Designing a nanobody against a DUF5678 protein

Our target is a DUF5678 domain-containing protein from unclassified Candidatus Altiarchaeales, or possibly one domain of it. The site combines strands, helices and loops, offering aromatic side chains beside a stretch of accessible backbone.

Here is the target: METGEILKKDSEWLSENMAKLQESYEGKWIAIVNKKIIAFGKNFGEAFDLAKKKFPNINPLIDYVPKKEALIL

And here is the starting binder, a nanobody of 115 residues: QVQLVESGGGLVQAGGSLRLSCAASGFTVRSINMYWYRQAPGKEREWVAAIVRNSGFAEYADSVKGRFTISRDNAKNTVYLQMNSLKPEDTAVYYCYVNRYYVYWGQGTQVTVSA

Predicted starting complex, target first:
Amino acid sequence: METGEILKKDSEWLSENMAKLQESYEGKWIAIVNKKIIAFGKNFGEAFDLAKKKFPNINPLIDYVPKKEALIL
Amino acid sequence: QVQLVESGGGLVQAGGSLRLSCAASGFTVRSINMYWYRQAPGKEREWVAAIVRNSGFAEYADSVKGRFTISRDNAKNTVYLQMNSLKPEDTAVYYCYVNRYYVYWGQGTQVTVSA
Repeated sequence: METGEILKKDSEWLSENMAKLQESYEGKWIAIVNKKIIAFGKNFGEAFDLAKKKFPNINPLIDYVPKKEALIL
Repeated sequence: QVQLVESGGGLVQAGGSLRLSCAASGFTVRSINMYWYRQAPGKEREWVAAIVRNSGFAEYADSVKGRFTISRDNAKNTVYLQMNSLKPEDTAVYYCYVNRYYVYWGQGTQVTVSA
């Protein structure tokens, strides 16, 4: 399994797509595998647990999607 | 090469405080989300706290909320976990963790809270 290559690609995808993700997921934690949102939650633990349930052998990329108002800081 | 080195663990009486450190090398702690996990004997690792990249926004597991504080010192490239009002159920090995580009876990630092 090439977990490191998946995380690198997903990290780049996340950087390129954050503005679009804010339209649907602002204020939430998201879990990404292979450029797909496979889980989300109100906190890190919820998003992580749901993602590990779906893909127990893969380490998902987890990130917080900031609210658009918070990005100005 | 990425490294995460935890320190600051030890034996403390219930109600006491400890500050854990996670010294990072190979990346800048400001630029990625940093997490603390812990693993109690016979249990799976559980998430404790997160600090969000490029901000001071932090989140905590319900079991530690109000007692633990995660923080980041960019000049020292170090993340801290301030643990106050410690309880025996906080006894665990504490790990810092990142999962940007690659998964890295520190070696862990033991925290033991006596009654």

Numbering runs sequentially along each chain, without an antibody scheme. Every structure and binding effect here comes from computation, and none has been measured.

In the starting model, the binder's Tyr35, Ala50, Val52 and Glu59 surround target Trp29, while framework residues Tyr37 and Trp47 meet target Phe44. Binder Asn33 and Arg53 engage target Asp63. The third binding loop, CDR3, reaches target Asn59, Pro60 and the helix carrying Lys8. All substitutions are in the binder, and each variant is built on, and compared with, the best design so far.

We begin with Tyr35Phe + Arg100Ala + Val103Gln. Tyr35 lies against target Trp29 and Phe44 and hydrogen-bonds to the Ile62 backbone. Arg100 grazes target Ser11 and Ser15, and Val103 rests on target Asn59. The variant is predicted to bind better, and we keep all three substitutions. Phe35 retains the aromatic contacts without the hydrogen bond, and Ala100 makes only glancing contact. Gln103 reaches target Leu7 and bonds to the backbone of Asn59 and Pro60, a plausible source of the gain, though not an isolated one.

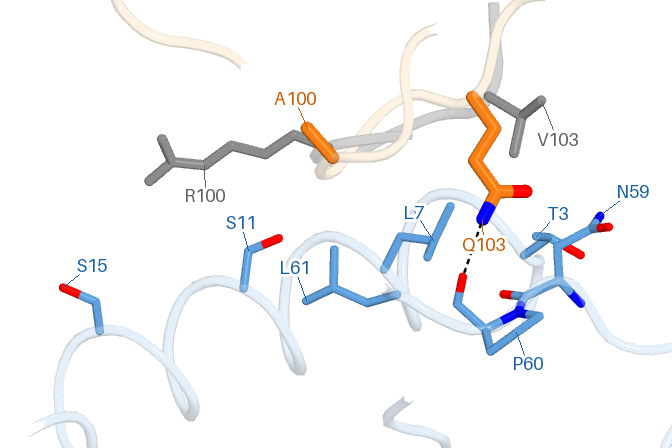
Val103Gln and Arg100Ala near target Leu7, Ser11, Asn59 and Pro60, with old side chains gray, new ones orange and target residues blue. Dashes in these pictures mark polar contacts in a single prediction; a bond that most other predictions lack is treated as absent in the text.

Next comes Val52Met + Glu59Met, both in CDR2. Val52 touches target Trp29 and Tyr64, while Glu59 hydrogen-bonds to that tryptophan and touches target Asn43. This variant ranks far lower. It has no reliable placement on the target, so we can only suspect crowding at 52 or a lost hydrogen bond at 59.

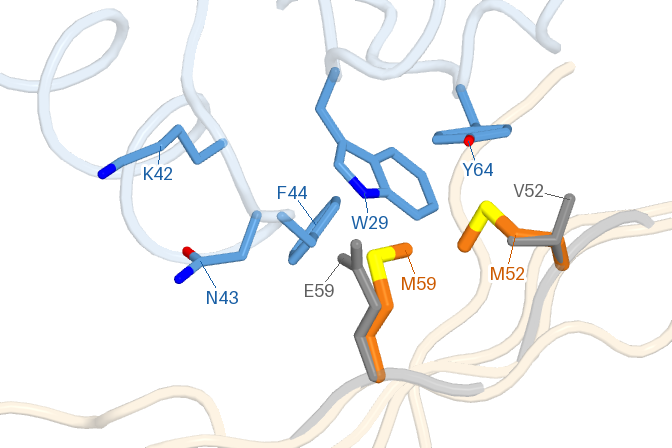
Val52Met and Glu59Met laid onto the earlier design's pose, beside target Trp29, Asn43 and Tyr64.

Now consider Phe57Leu + Glu59Leu + Ala100Val. Phe57 leans on target Tyr64, Glu59 bonds to target Trp29, and Ala100 brushes target Leu7, Ser11 and Leu61. The combination is expected to hurt badly, and its pose is uncertain. A leucine side chain cannot accept glutamate's hydrogen bond, which may be part of the cost.

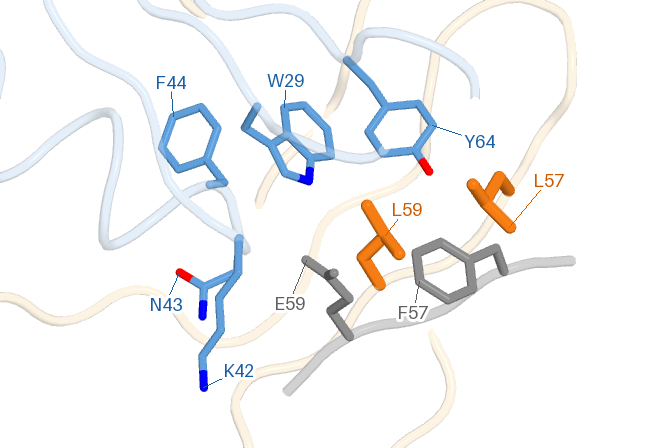
Phe57Leu and Glu59Leu with target Trp29, Asn43 and Tyr64.

Gly56Asp + Tyr102Phe changes residues in CDR2 and CDR3 that have no consistent contact with the target. The result is far superior by the score, and both are carried forward. Asp56 still has no regular partner, Phe102 just grazes target Leu7, and binder Tyr101 loses contact with target Lys8. These contacts do not explain so large a gain.

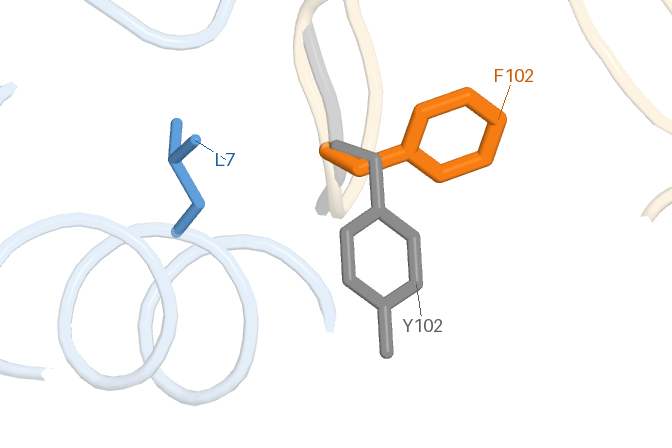
Tyr102Phe beside target Leu7.

With Glu59Phe, a ring replaces the carboxylate that bonds to target Trp29 and lies beside Asn43. The variant is predicted to bind worse. Phe59 contacts target Trp29 and Tyr64, but the hydrogen bond is gone, as is the packing of binder Tyr97 against target Phe48 and of binder Asn99 against target Ile62. The new aromatic contact apparently cannot repay those losses.

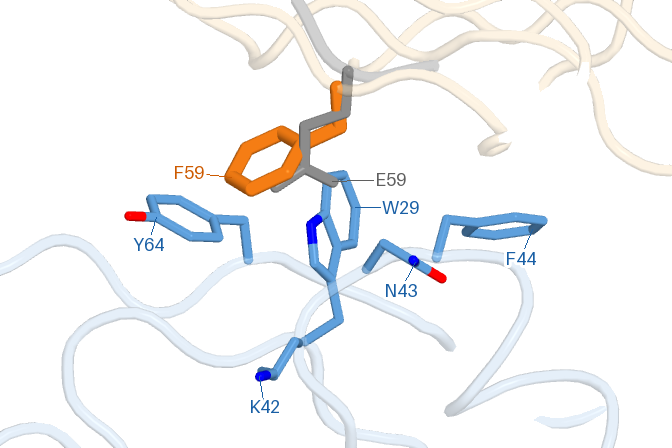
Glu59Phe among target Trp29, Asn43 and Tyr64.

In CDR1, Asn33Lys alters a residue that touches target Trp29 and hydrogen-bonds to Asp63. This substitution alone is predicted to be very harmful, and no dependable complex emerges. A positive charge near aspartate sounds attractive, but lysine may be too long to reproduce the short amide's geometry.

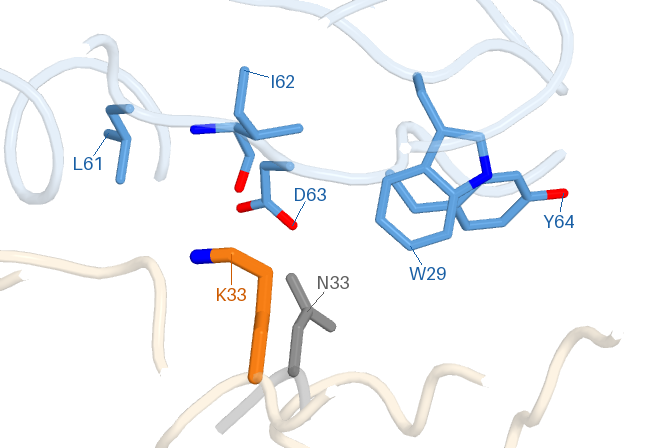
Asn33Lys near target Trp29, Ile62 and Asp63.

Take Phe35Tyr + Asn99Met + Gln103Ser. Phe35 sits against target Trp29 and Phe44. Asn99 bonds to the target backbone at Pro60 and Ile62, and Gln103 does so at Asn59 and Pro60. The variant is far inferior by the score, with its placement unresolved. Since the starting design accommodates Tyr35, losing the amides is the likelier cause.

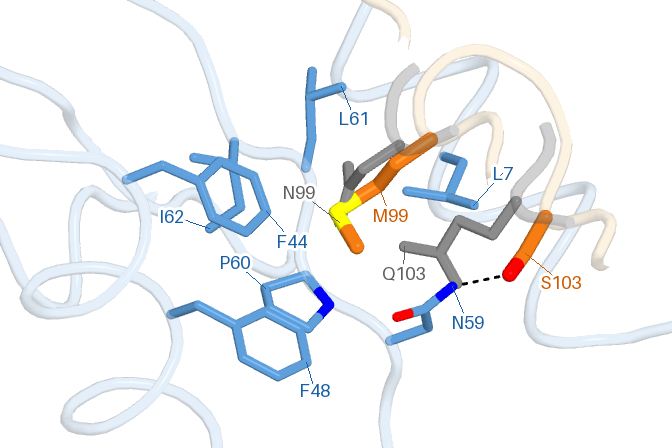
Asn99Met and Gln103Ser along target Asn59, Pro60, Leu61 and Ile62.

Glu59Tyr offers a ring with a hydroxyl in place of the glutamate bonded to target Trp29. It ranks far lower and yields no trustworthy pose. Every replacement at 59, alone or in company, has lost ground, suggesting that the carboxylate suits the tryptophan's ring NH better than these less polar groups do.

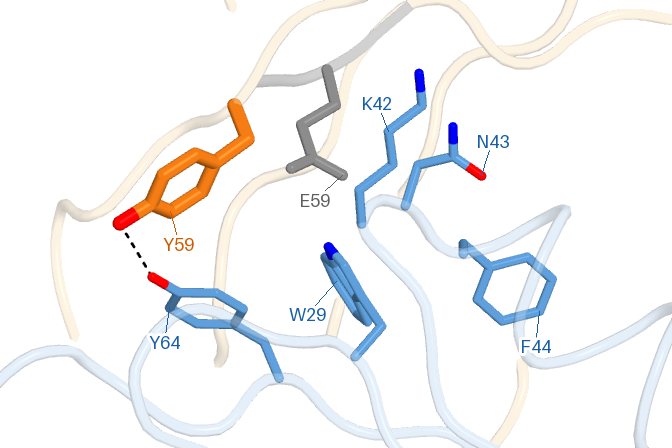
Glu59Tyr with target Trp29, Asn43 and Tyr64.

Arg53Tyr + Asn99Phe + Ala100Tyr puts aromatics at three positions. Arg53 forms a salt bridge with target Asp63, Asn99 bonds to the target backbone, and Ala100 skims target Leu7 and Leu61. Predicted binding is much worse. The model cannot place this binder with confidence, perhaps because bulky rings displace precise polar pairings.

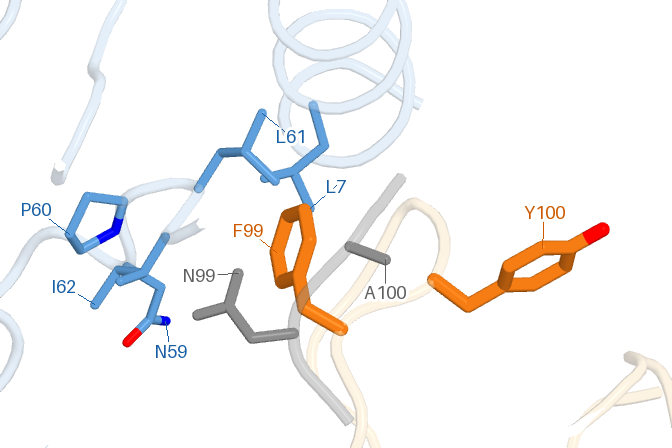
Asn99Phe and Ala100Tyr laid onto the earlier design's pose, near target Leu7, Pro60, Leu61 and Ile62.

In Phe35Arg + Arg53Ile, the residue against target Trp29 and Phe44 becomes charged, and the partner of target Asp63 becomes hydrophobic. The pair is expected to hurt greatly, and the binding geometry is unclear. Burying a charge among rings could be responsible, as could removing the salt bridge.

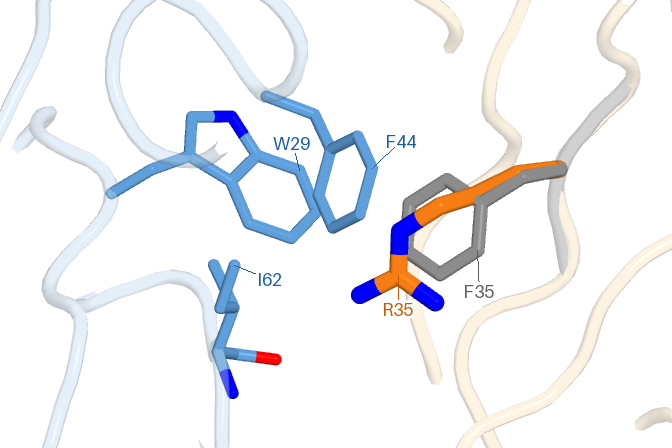
Phe35Arg laid onto the earlier design's pose, with target Trp29, Phe44 and Ile62.

Phe35Leu puts a smaller, aliphatic side chain where the ring meets target Trp29 and Phe44. It is expected to help, and it joins the best design so far. Leu35 touches only Phe44 on the target, and binder Tyr37 loses contact with target Phe48. The contacts give no obvious reason for the gain, though leucine may fit this space more comfortably.

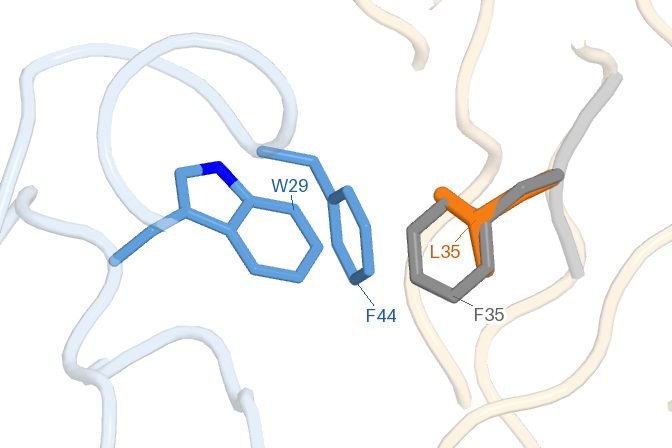
Phe35Leu beside target Trp29 and Phe44.

Ala50Ile enlarges a small residue lying against target Trp29. This variant ranks lower. Ile50 reaches target Phe44 as well, but binder Val52 and Phe57 come away from target Tyr64, and binder Asn99 stops packing against target Ile62. The extra bulk probably props the surfaces apart.

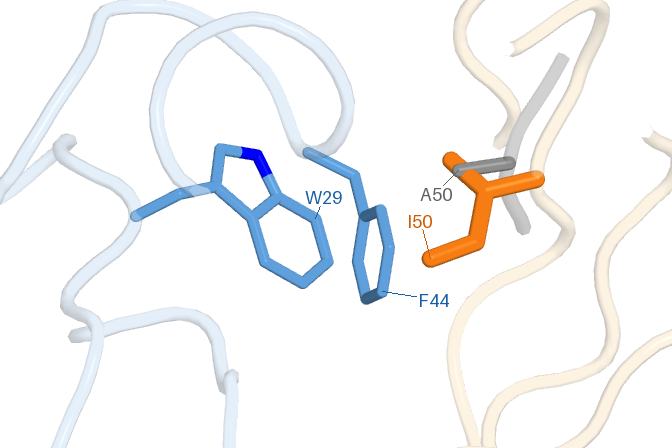
Ala50Ile beside target Trp29 and Phe44.

Back in CDR3, we have Phe102Tyr + Gln103Leu. Phe102 brushes target Leu7, while Gln103 touches that leucine and bonds to the target backbone at Asn59 and Pro60. The variant is predicted to bind far worse. Leu103 preserves the packing without the hydrogen bonds, and Tyr102 has no lasting contact. The missing bonds may matter, but so may undoing the earlier substitution at 102.

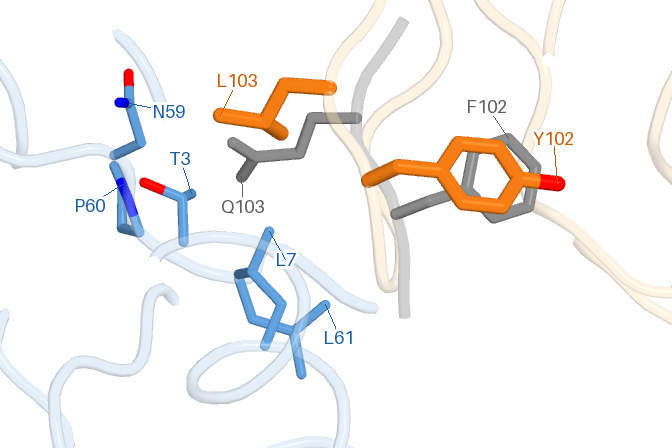
Phe102Tyr and Gln103Leu near target Leu7, Asn59 and Pro60.

Leu35Tyr + Ala58Thr + Gln103Glu changes the leucine on target Phe44, an alanine with no regular contact, and the same backbone-bonding glutamine. By the score it is greatly inferior. Tyr35 recovers its bond to the target's Ile62 backbone and new bonds appear elsewhere, but binder Asn33 and Trp47 lose some packing. Glu103 bonds to target Asn59 yet gives up the backbone bonds, possibly because a carboxylate lacks the amide's hydrogen-bond donor. The blame cannot be pinned on one substitution.

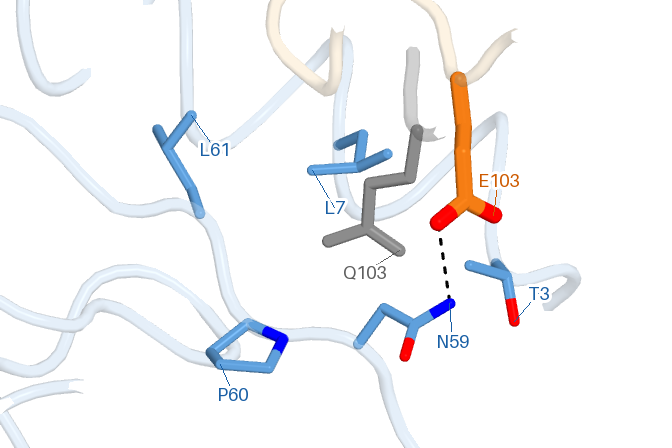
Gln103Glu with target Leu7, Asn59 and Pro60.

Arg53Glu + Tyr97Ala reverses the charge facing target Asp63 and trims a ring that rests on target Phe44 and Phe48. This is predicted to be very harmful, leaving no convincing pose. Charge repulsion and lost aromatic packing are both reasonable suspects.

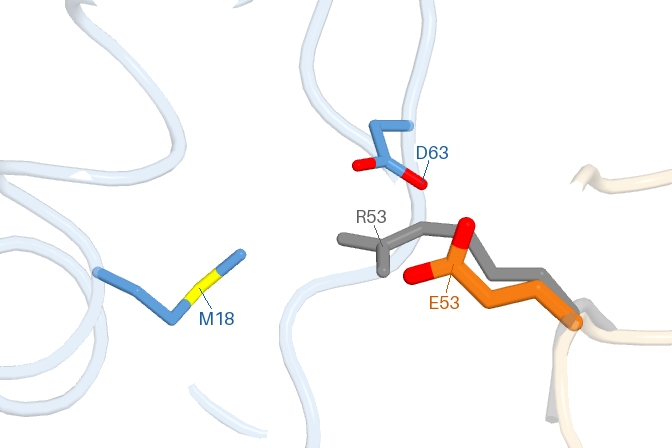
Arg53Glu laid onto the earlier design's pose, near target Met18 and Asp63.

Arg53Ser + Phe57Tyr + Tyr97Leu revisits those positions and adds a hydroxyl to the ring on target Tyr64. The variant ranks far lower. Tyr57 keeps its contact, whereas neither Ser53 nor Leu97 stays in touch with the target. That points toward the lost salt bridge, the lost packing at 97, or both.

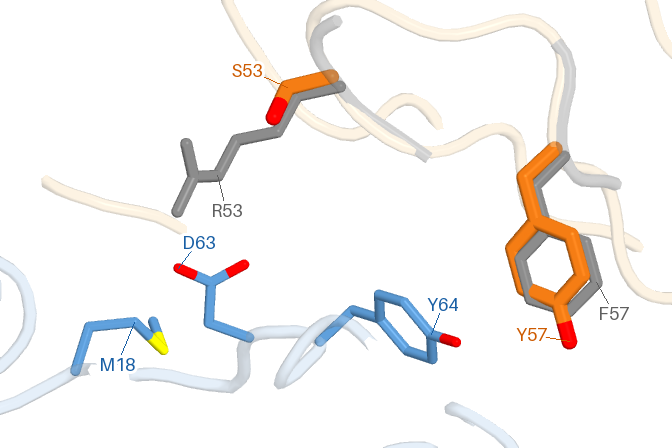
Arg53Ser and Phe57Tyr with target Met18, Asp63 and Tyr64.

Now take Asn99Leu + Tyr101Ser. Asn99 nestles against target Phe44, Leu61 and Ile62 while bonding to the backbone, and Tyr101 lies on target Lys8. The pair is expected to hurt severely. Leu99 contacts target Phe44, Phe48 and Ile62 without hydrogen bonds, and Ser101 only skims the target around Leu7 and Lys8. Binder Gln103 also loses its backbone bonds, which suggests that the contacts along CDR3 depend on one another.

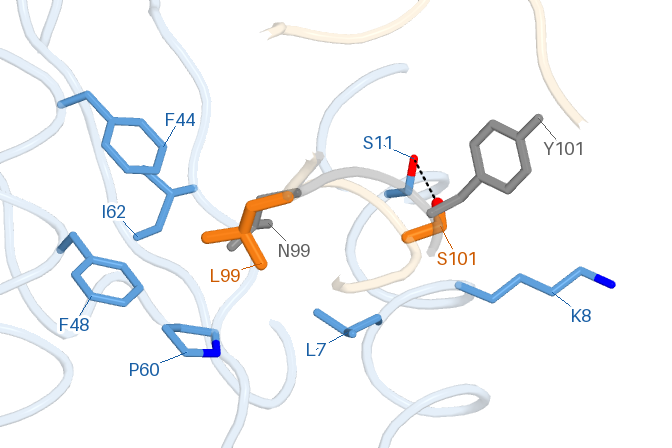
Asn99Leu and Tyr101Ser near target Lys8, Phe44, Pro60 and Ile62.

The best design overall is therefore Tyr35Leu + Gly56Asp + Arg100Ala + Tyr102Phe + Val103Gln. It is predicted to bind far better than the start, and its interface is modelled with confidence.

Here is its sequence: QVQLVESGGGLVQAGGSLRLSCAASGFTVRSINMLWYRQAPGKEREWVAAIVRNSDFAEYADSVKGRFTISRDNAKNTVYLQMNSLKPEDTAVYYCYVNAYFQYWGQGTQVTVSA

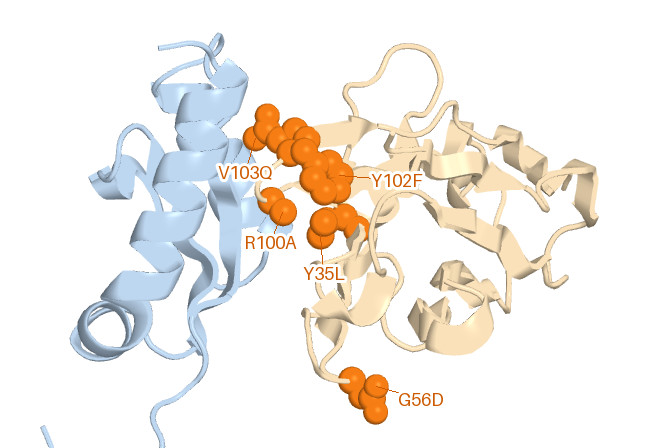
The whole final complex, with the target pale blue, the binder pale orange and side chains that differ from the start as orange spheres.

So what does this target want from a binder? Over its aromatic patch, the predictions favor hydrophobic side chains of carefully matched size. Binder Leu35, Tyr37, Trp47 and Tyr97 cover target Phe44, a small Ala50 sits against target Trp29, and Val52 and Phe57 meet target Tyr64. Binder Tyr101 extends the interface to target Lys8.

They also favor specific polar partners: a short amide at binder position 33 and arginine at 53 for target Asp63, glutamate at 59 for target Trp29, and amides at 99 and 103 for the target backbone from Asn59 to Ile62. Binder Asp56 and Phe102 are favored as a pair, for reasons the contacts leave open. The evidence is most direct at 33, 35, 50 and 59, where substitutions appear alone.

Finally, the predictions argue against lysine at 33, extra bulk at 50 and rings at 59. With less certainty, they disfavor a charge at 35, an acid at 53 and removing the ring at 97. Above all, they discourage trading the polar pairings at 53, 59, 99 and 103 for more hydrophobic surface.